The target is a TfoX/Sxy family protein from Hyphomicrobiales, possibly a single domain of it, and the binder is a nanobody. Nothing here is measured: every structure and outcome is a computer prediction.

Target sequence: MAVSKEFAECLREQFSVVPGSETRRMFGGVGVFRHGLMYALGTSGGRLAFKTDSETIPAFEAAHCEEWIHTRANGTTARMGYWYAPDYILDDPEAFEKWAFEAYVTAVRADSRKPAGKRKLK

Starting nanobody: QVQLAETGGGLVQPGGARTLSCAASESVSSMRIIGWYRQAPGKPRELVAEILVADVIKYGDSLKGRFTISRDNAANTVNLQMNNLAPEDTALYYCNAVLKEGPGSSRYWGQGTQVTVSS

In silico complex, binder last:
Amino acid sequence: MAVSKEFAECLREQFSVVPGSETRRMFGGVGVFRHGLMYALGTSGGRLAFKTDSETIPAFEAAHCEEWIHTRANGTTARMGYWYAPDYILDDPEAFEKWAFEAYVTAVRADSRKPAGKRKLK
Amino acid sequence: QVQLAETGGGLVQPGGARTLSCAASESVSSMRIIGWYRQAPGKPRELVAEILVADVIKYGDSLKGRFTISRDNAANTVNLQMNNLAPEDTALYYCNAVLKEGPGSSRYWGQGTQVTVSS
Repeated sequence: MAVSKEFAECLREQFSVVPGSETRRMFGGVGVFRHGLMYALGTSGGRLAFKTDSETIPAFEAAHCEEWIHTRANGTTARMGYWYAPDYILDDPEAFEKWAFEAYVTAVRADSRKPAGKRKLK
Repeated sequence: QVQLAETGGGLVQPGGARTLSCAASESVSSMRIIGWYRQAPGKPRELVAEILVADVIKYGDSLKGRFTISRDNAANTVNLQMNNLAPEDTALYYCNAVLKEGPGSSRYWGQGTQVTVSS
């Protein structure tokens, strides 16, 4: 589950439209973080997915996106709360920024629900 | 719809100080994120400072220590105190807010206020 250097660099460049974002090469993929919160990821298959929750999933469904299903090494699957990005935003920086920042806000909502000692935003 | 209005821009001498104010048409306490961005000509927009829930404050990488963001609930504004200004601080400064409530996140921008630091 390793991603190419070229894909990782492409994501870094695309996410520059959300100031303060960082990409990290991770075991099996690329994580996209802002202020320590992961809000997007690049899969080993070279696809981009965004963090979602009940407030944002309807927009992904309306755009005919698919939920990302994580497959573990033992063959079992998990839903991680990430959905693949709409294809059209990859060539549209304004749309990309809108969808990406919405995913960051989703990560902020998730962090705010954690007990204070477990929160990453400090 | 939220309206954001920036004030306080203008011409300032190097080493000077200036306070920018962002007035909002909705309560600033109803914002999940509210803060300031800037954009100099020919450069990408960058984060200056923002306040998140629980009063967590984040600054742009090179701006901490010179700039201070604060919320004034009585005036319903978010203010940016800028000290020791230099020509590289010349930019259009924008207020930005995200509401806590509503279907999905809503993100709003002001029209911006120009700060020009003369050389």

Residues are numbered sequentially along each chain, without an antibody scheme. The nanobody sits against a target helix bearing F101, Y104, V105 and V108, touching it with all three binding loops (CDRs). Nearby, its framework Y37 and CDR2 E50 meet target R34, and its CDR3 R107 pairs with target E97. Each step alters the baseline, the best design so far, and changes always refer to the binder.

## Step 1: E50Q

Problem: Does E50Q hurt binding?

Solution: Yes, predicted binding suffers badly. In CDR2, E50 forms a salt bridge with target R34 and rests against target H35. Glutamine has a similar shape but no charge, and the variant cannot be placed reliably, suggesting that the charge pair matters.

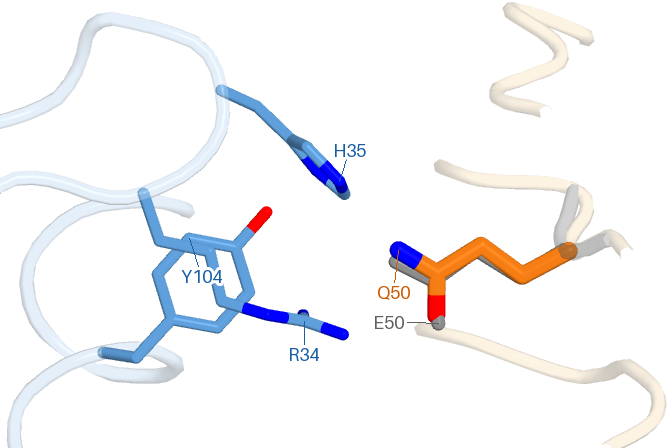
E50Q overlaid on the earlier pose near target R34 and H35, with the old side chain gray, the new one orange and target residues blue. These views use one predicted model apiece and draw its polar contacts as dashes; the text counts only contacts that most of the models share.

## Step 2: L52I/G104E

Problem: How does L52I/G104E affect affinity?

Solution: Predicted affinity falls sharply, and no dependable pose emerges. In the baseline, CDR2's L52 contacts target V108, while CDR3's G104 grazes target E102. A branch near the backbone at 52 or an acid near E102 could be responsible, but the pair cannot be separated.

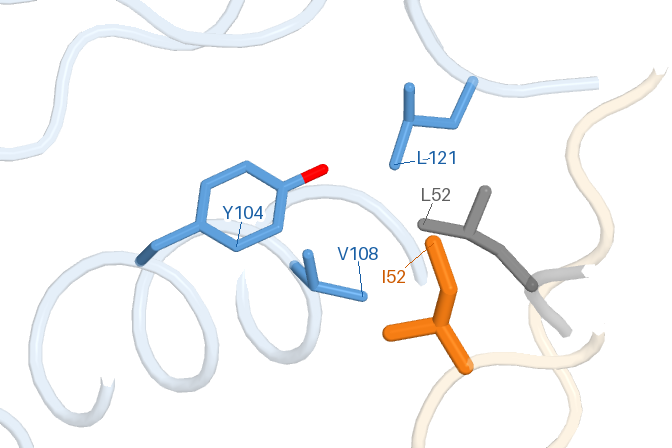
L52I beside target Y104, V108 and L121.

## Step 3: S105R

Problem: What is the verdict on S105R?

Solution: It is predicted to be strongly detrimental. S105 in CDR3 hydrogen-bonds through its backbone to target E102. Arginine might seem a natural partner for that acid, yet the binder's placement becomes uncertain, perhaps because the side chain is too large.

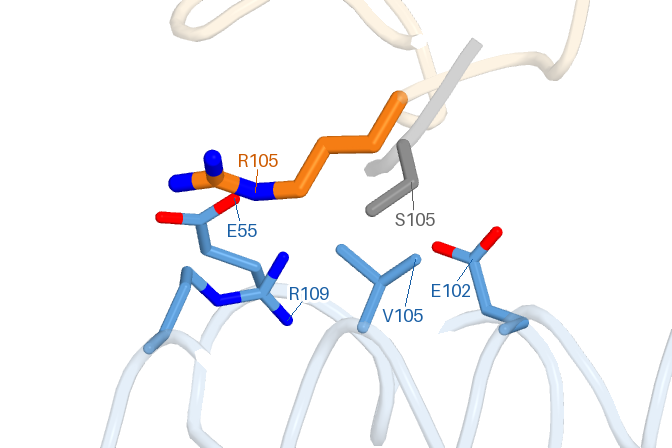
S105R overlaid on the earlier pose near target E102, V105 and R109.

## Step 4: L52V/K58I

Problem: Does L52V/K58I gain affinity?

Solution: Yes, predicted affinity improves greatly. Both CDR2 positions keep a partner, V52 touching target V108 and I58 touching target H35, although the lysine's hydrogen bond to the target K122 backbone disappears.

The pose also shifts. Binder R32 stops leaning on the like-charged target R109 and forms salt bridges with target E55 and E102. That rearrangement may explain the gain, which this step cannot assign to either change. The pair enters the baseline.

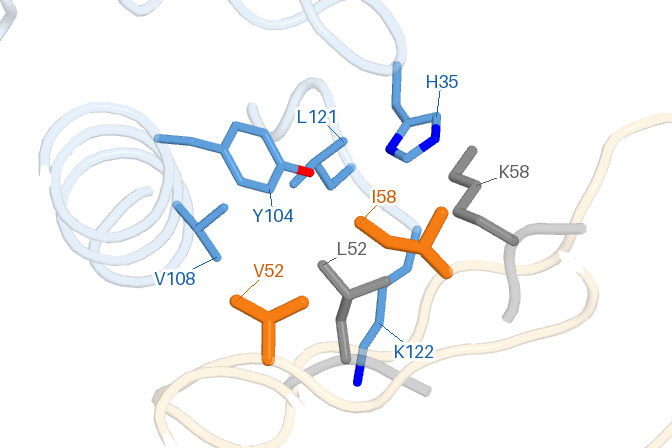
L52V and K58I near target H35, V108 and K122.

## Step 5: E50D

Problem: Does E50D weaken binding?

Solution: Yes, modelled binding weakens. Aspartate keeps the charge but is one carbon shorter, and the salt bridge to target R34 dwindles to a faint touch. Reach appears to matter as well as charge.

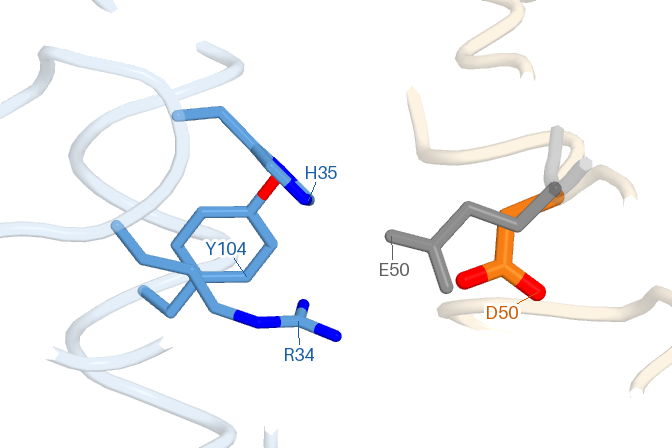
E50D beside target R34 and H35.

## Step 6: E50Q

Problem: What does E50Q do to affinity in the current baseline?

Solution: Computed affinity drops steeply again. Without the charge that pairs with target R34, the binder has no trustworthy pose, so the gains of step 4 do not appear to replace this salt bridge.

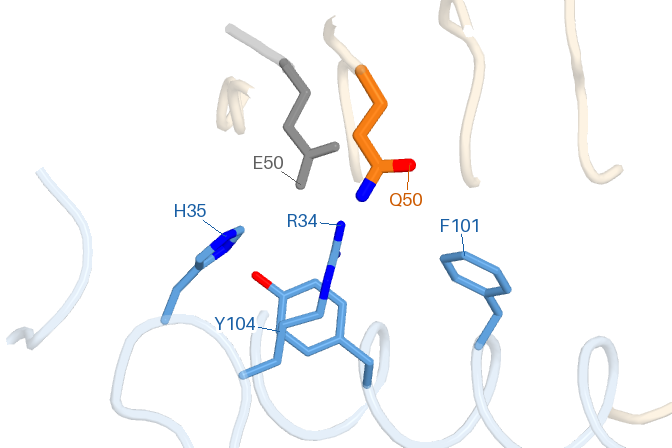
E50Q near target R34, H35 and F101.

## Step 7: V53I/I58A

Problem: What is the verdict on V53I/I58A?

Solution: The prediction is detrimental. In CDR2, V53 lies against target V105, V108 and R109, and isoleucine loses the V105 contact. Alanine at 58 still touches target H35 but offers less surface. Either could loosen the fit.

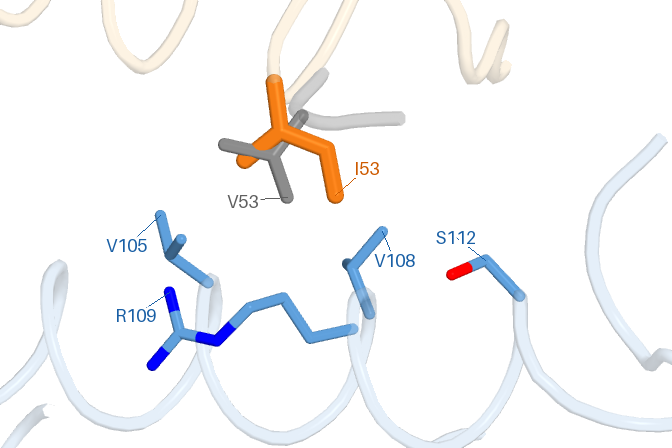
V53I among target V105, V108 and R109.

## Step 8: R107Q

Problem: Does R107Q gain affinity?

Solution: Yes, modelled affinity improves. This CDR3 arginine has a salt bridge to target E97, a hydrogen bond to the target V17 backbone, and contacts with target P19 and F101. Glutamine keeps only F101, while binder I58 newly reaches target L121. The contacts do not readily explain the gain, though a smaller, neutral residue may settle more easily. R107Q joins the baseline.

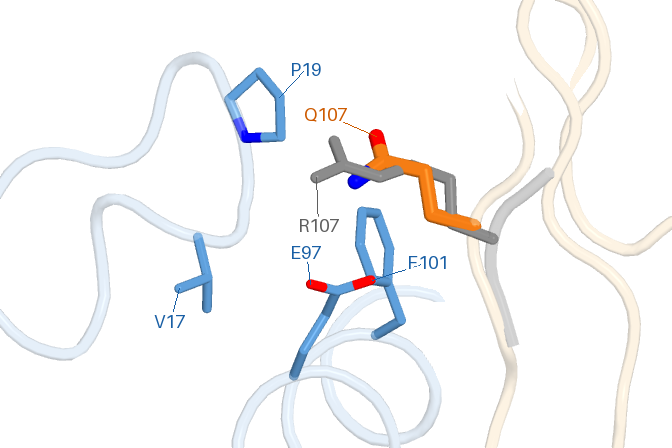
R107Q near target V17, P19, E97 and F101.

## Step 9: I33Q

Problem: Does I33Q hurt binding?

Solution: Yes, binding is expected to be far weaker. I33 in CDR1 nestles against target F101, Y104 and V105. Glutamine trades all of that for a hydrogen bond to target R34, apparently poor compensation for leaving a hydrophobic patch uncovered.

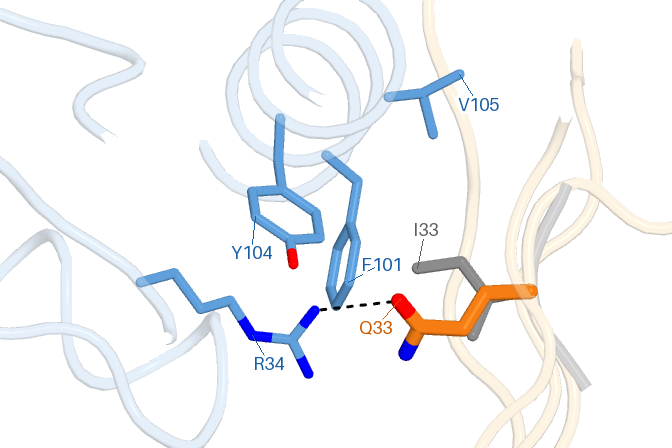
I33Q near target R34, F101, Y104 and V105.

## Step 10: S106E

Problem: How does S106E affect affinity?

Solution: Predicted affinity decreases. S106 in CDR3 only brushes target K98. Glutamate forms a salt bridge with that lysine but also approaches the negatively charged target E94, and repulsion may outweigh the new attraction.

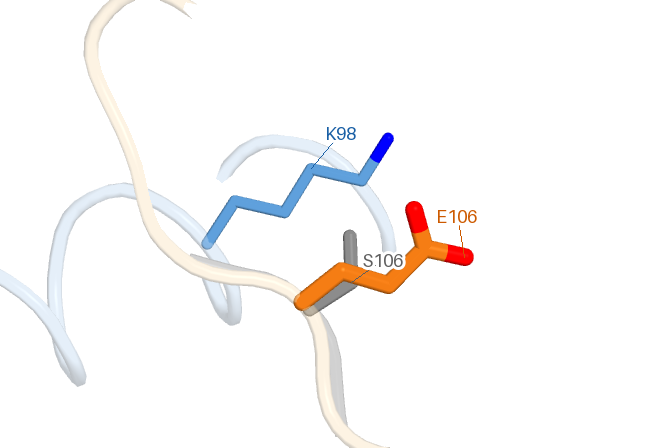
S106E beside target K98.

## Step 11: P103Y

Problem: What is the verdict on P103Y?

Solution: It is neutral in the prediction. P103 in CDR3 rests on target W99. Tyrosine keeps that contact and adds target K98, to no evident benefit, so proline stays.

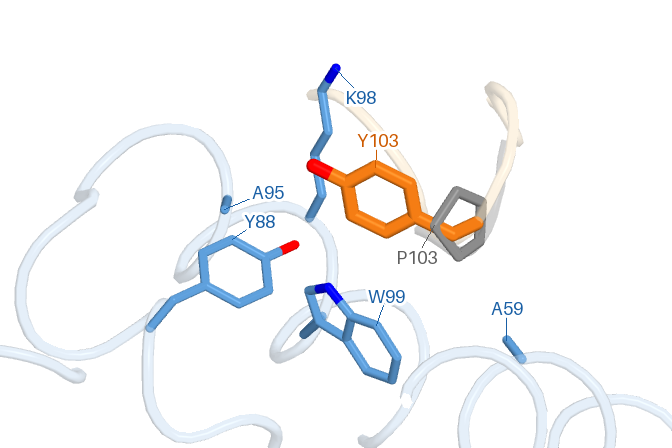
P103Y near target K98 and W99.

## Step 12: P103I

Problem: Does P103I gain affinity?

Solution: No, computed affinity is about the same. Isoleucine also covers target W99 and adds target A59. The position seems to accept several shapes that reach the tryptophan, and the baseline stands.

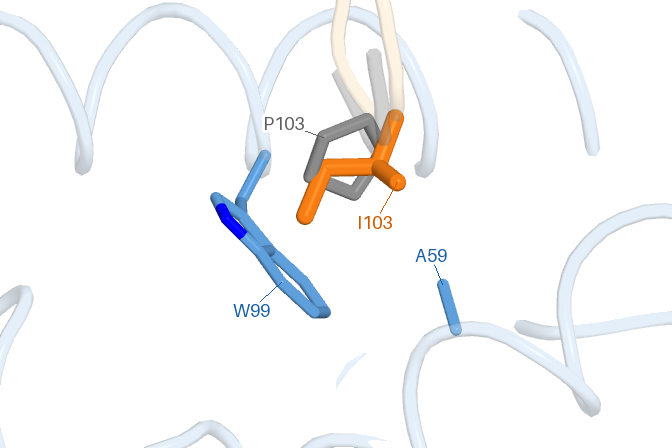
P103I beside target A59 and W99.

## Step 13: V52L

Problem: Does V52L hurt binding?

Solution: No, it is predicted to help. The longer leucine keeps target V108 and reaches target Y104, plausibly filling the hydrophobic surface better. Binder E50 also gains a hydrogen bond to target H35 and binder K100 a salt bridge to target E102, while some CDR2 packing is lost.

V52L enters the baseline. Because it restores the original residue, it hints that K58I drove the gain in step 4.

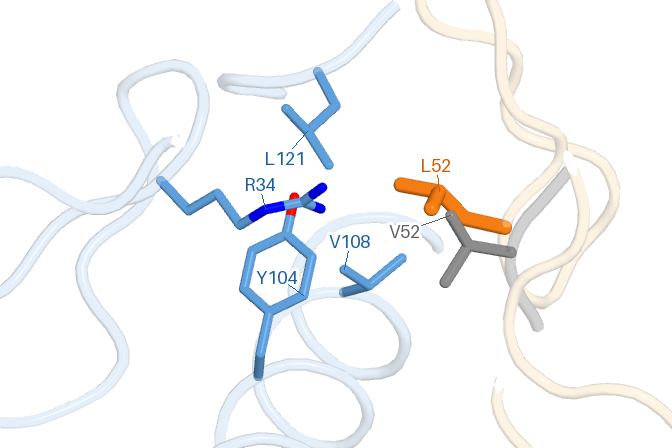
V52L beside target Y104 and V108.

## Step 14: G104Y

Problem: What does G104Y do to affinity?

Solution: It has no discernible predicted effect. The CDR3 glycine skims target K98 and E102, whereas tyrosine lies against target K98 and W99. However, binder P103 leaves W99, and binder K100 loses its salt bridge to E102. Gains and losses may cancel, and glycine stays.

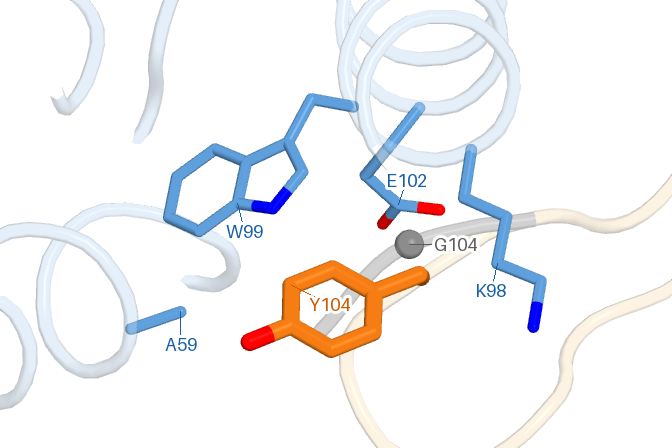
G104Y near target K98, W99 and E102.

## Step 15: L52F/G104D

Problem: What is the verdict on L52F/G104D?

Solution: It is modelled as strongly detrimental, with no reliable placement. Phenylalanine may crowd target Y104 and V108, where leucine fits, or aspartate may repel target E102. As in step 2, an acid at binder position 104 accompanies a change at 52, so the cause remains open.

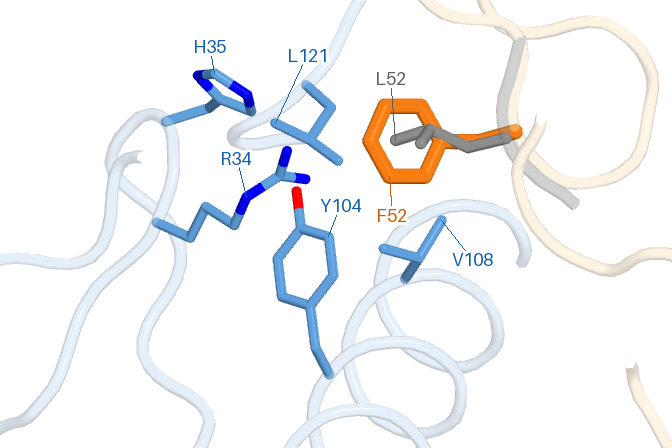
L52F overlaid on the earlier pose near target Y104 and V108.

## Step 16: Q107W

Problem: Does Q107W gain affinity?

Solution: No, predicted affinity is greatly reduced. In the current baseline, Q107 touches target F101 and hydrogen-bonds to target E97. Tryptophan contacts target P19 and F101 but loses that bond. Together with step 8, this suggests a preference for a polar side chain of modest size.

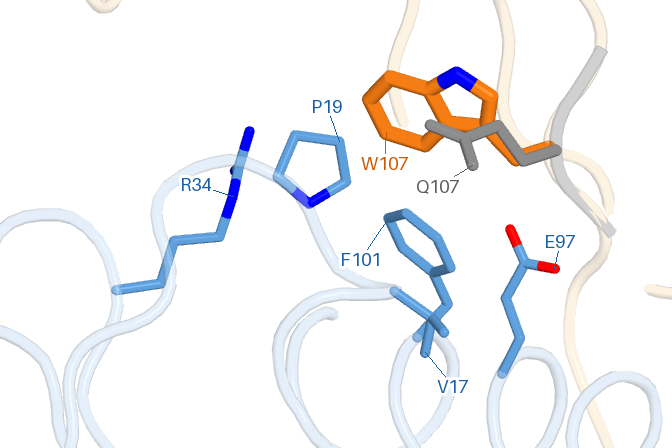
Q107W near target P19, E97 and F101.

## Step 17: V56I

Problem: Does V56I hurt binding?

Solution: No, modelled binding is essentially unchanged. Both valine and isoleucine at this CDR2 position lean on target L121. The extra carbon finds no new partner, and valine stays.

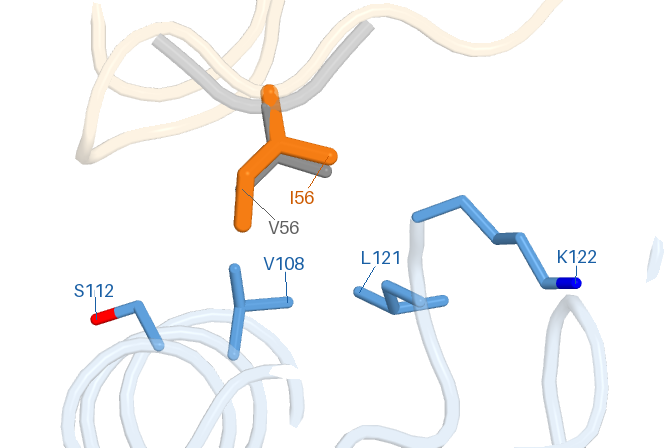
V56I near target L121 and K122.

## What this target wants

The best design carries K58I/R107Q, with leucine restored at 52. It has a confidently modelled interface and is predicted to bind far better than the starting nanobody.

Final nanobody: QVQLAETGGGLVQPGGARTLSCAASESVSSMRIIGWYRQAPGKPRELVAEILVADVIIYGDSLKGRFTISRDNAANTVNLQMNNLAPEDTALYYCNAVLKEGPGSSQYWGQGTQVTVSS

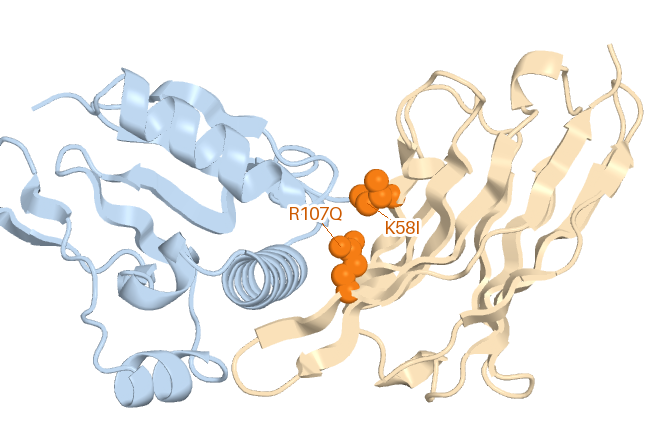
The final complex, with the target pale blue, the binder pale orange and the side chains that differ from the start as orange spheres.

The predictions favor hydrophobic cover for target F101, Y104, V105 and V108, supplied by binder I33, L52 and V53. Beside that patch, they favor glutamate at binder position 50, with both the charge and the length to pair with target R34. Isoleucine at 58 suits target H35, and glutamine at 107 suits target E97 and F101. Binder R32 and K100 supply positive partners for target E102, while the small S105 hydrogen-bonds to it.

They disfavor neutralizing or shortening binder E50, placing glutamine at 33, and adding arginine at 105, glutamate at 106 or tryptophan at 107. Acids at binder position 104 are suspect, though never tested alone. The larger uncharged residues tried at 56, 103 and 104 are tolerated but bring no predicted gain.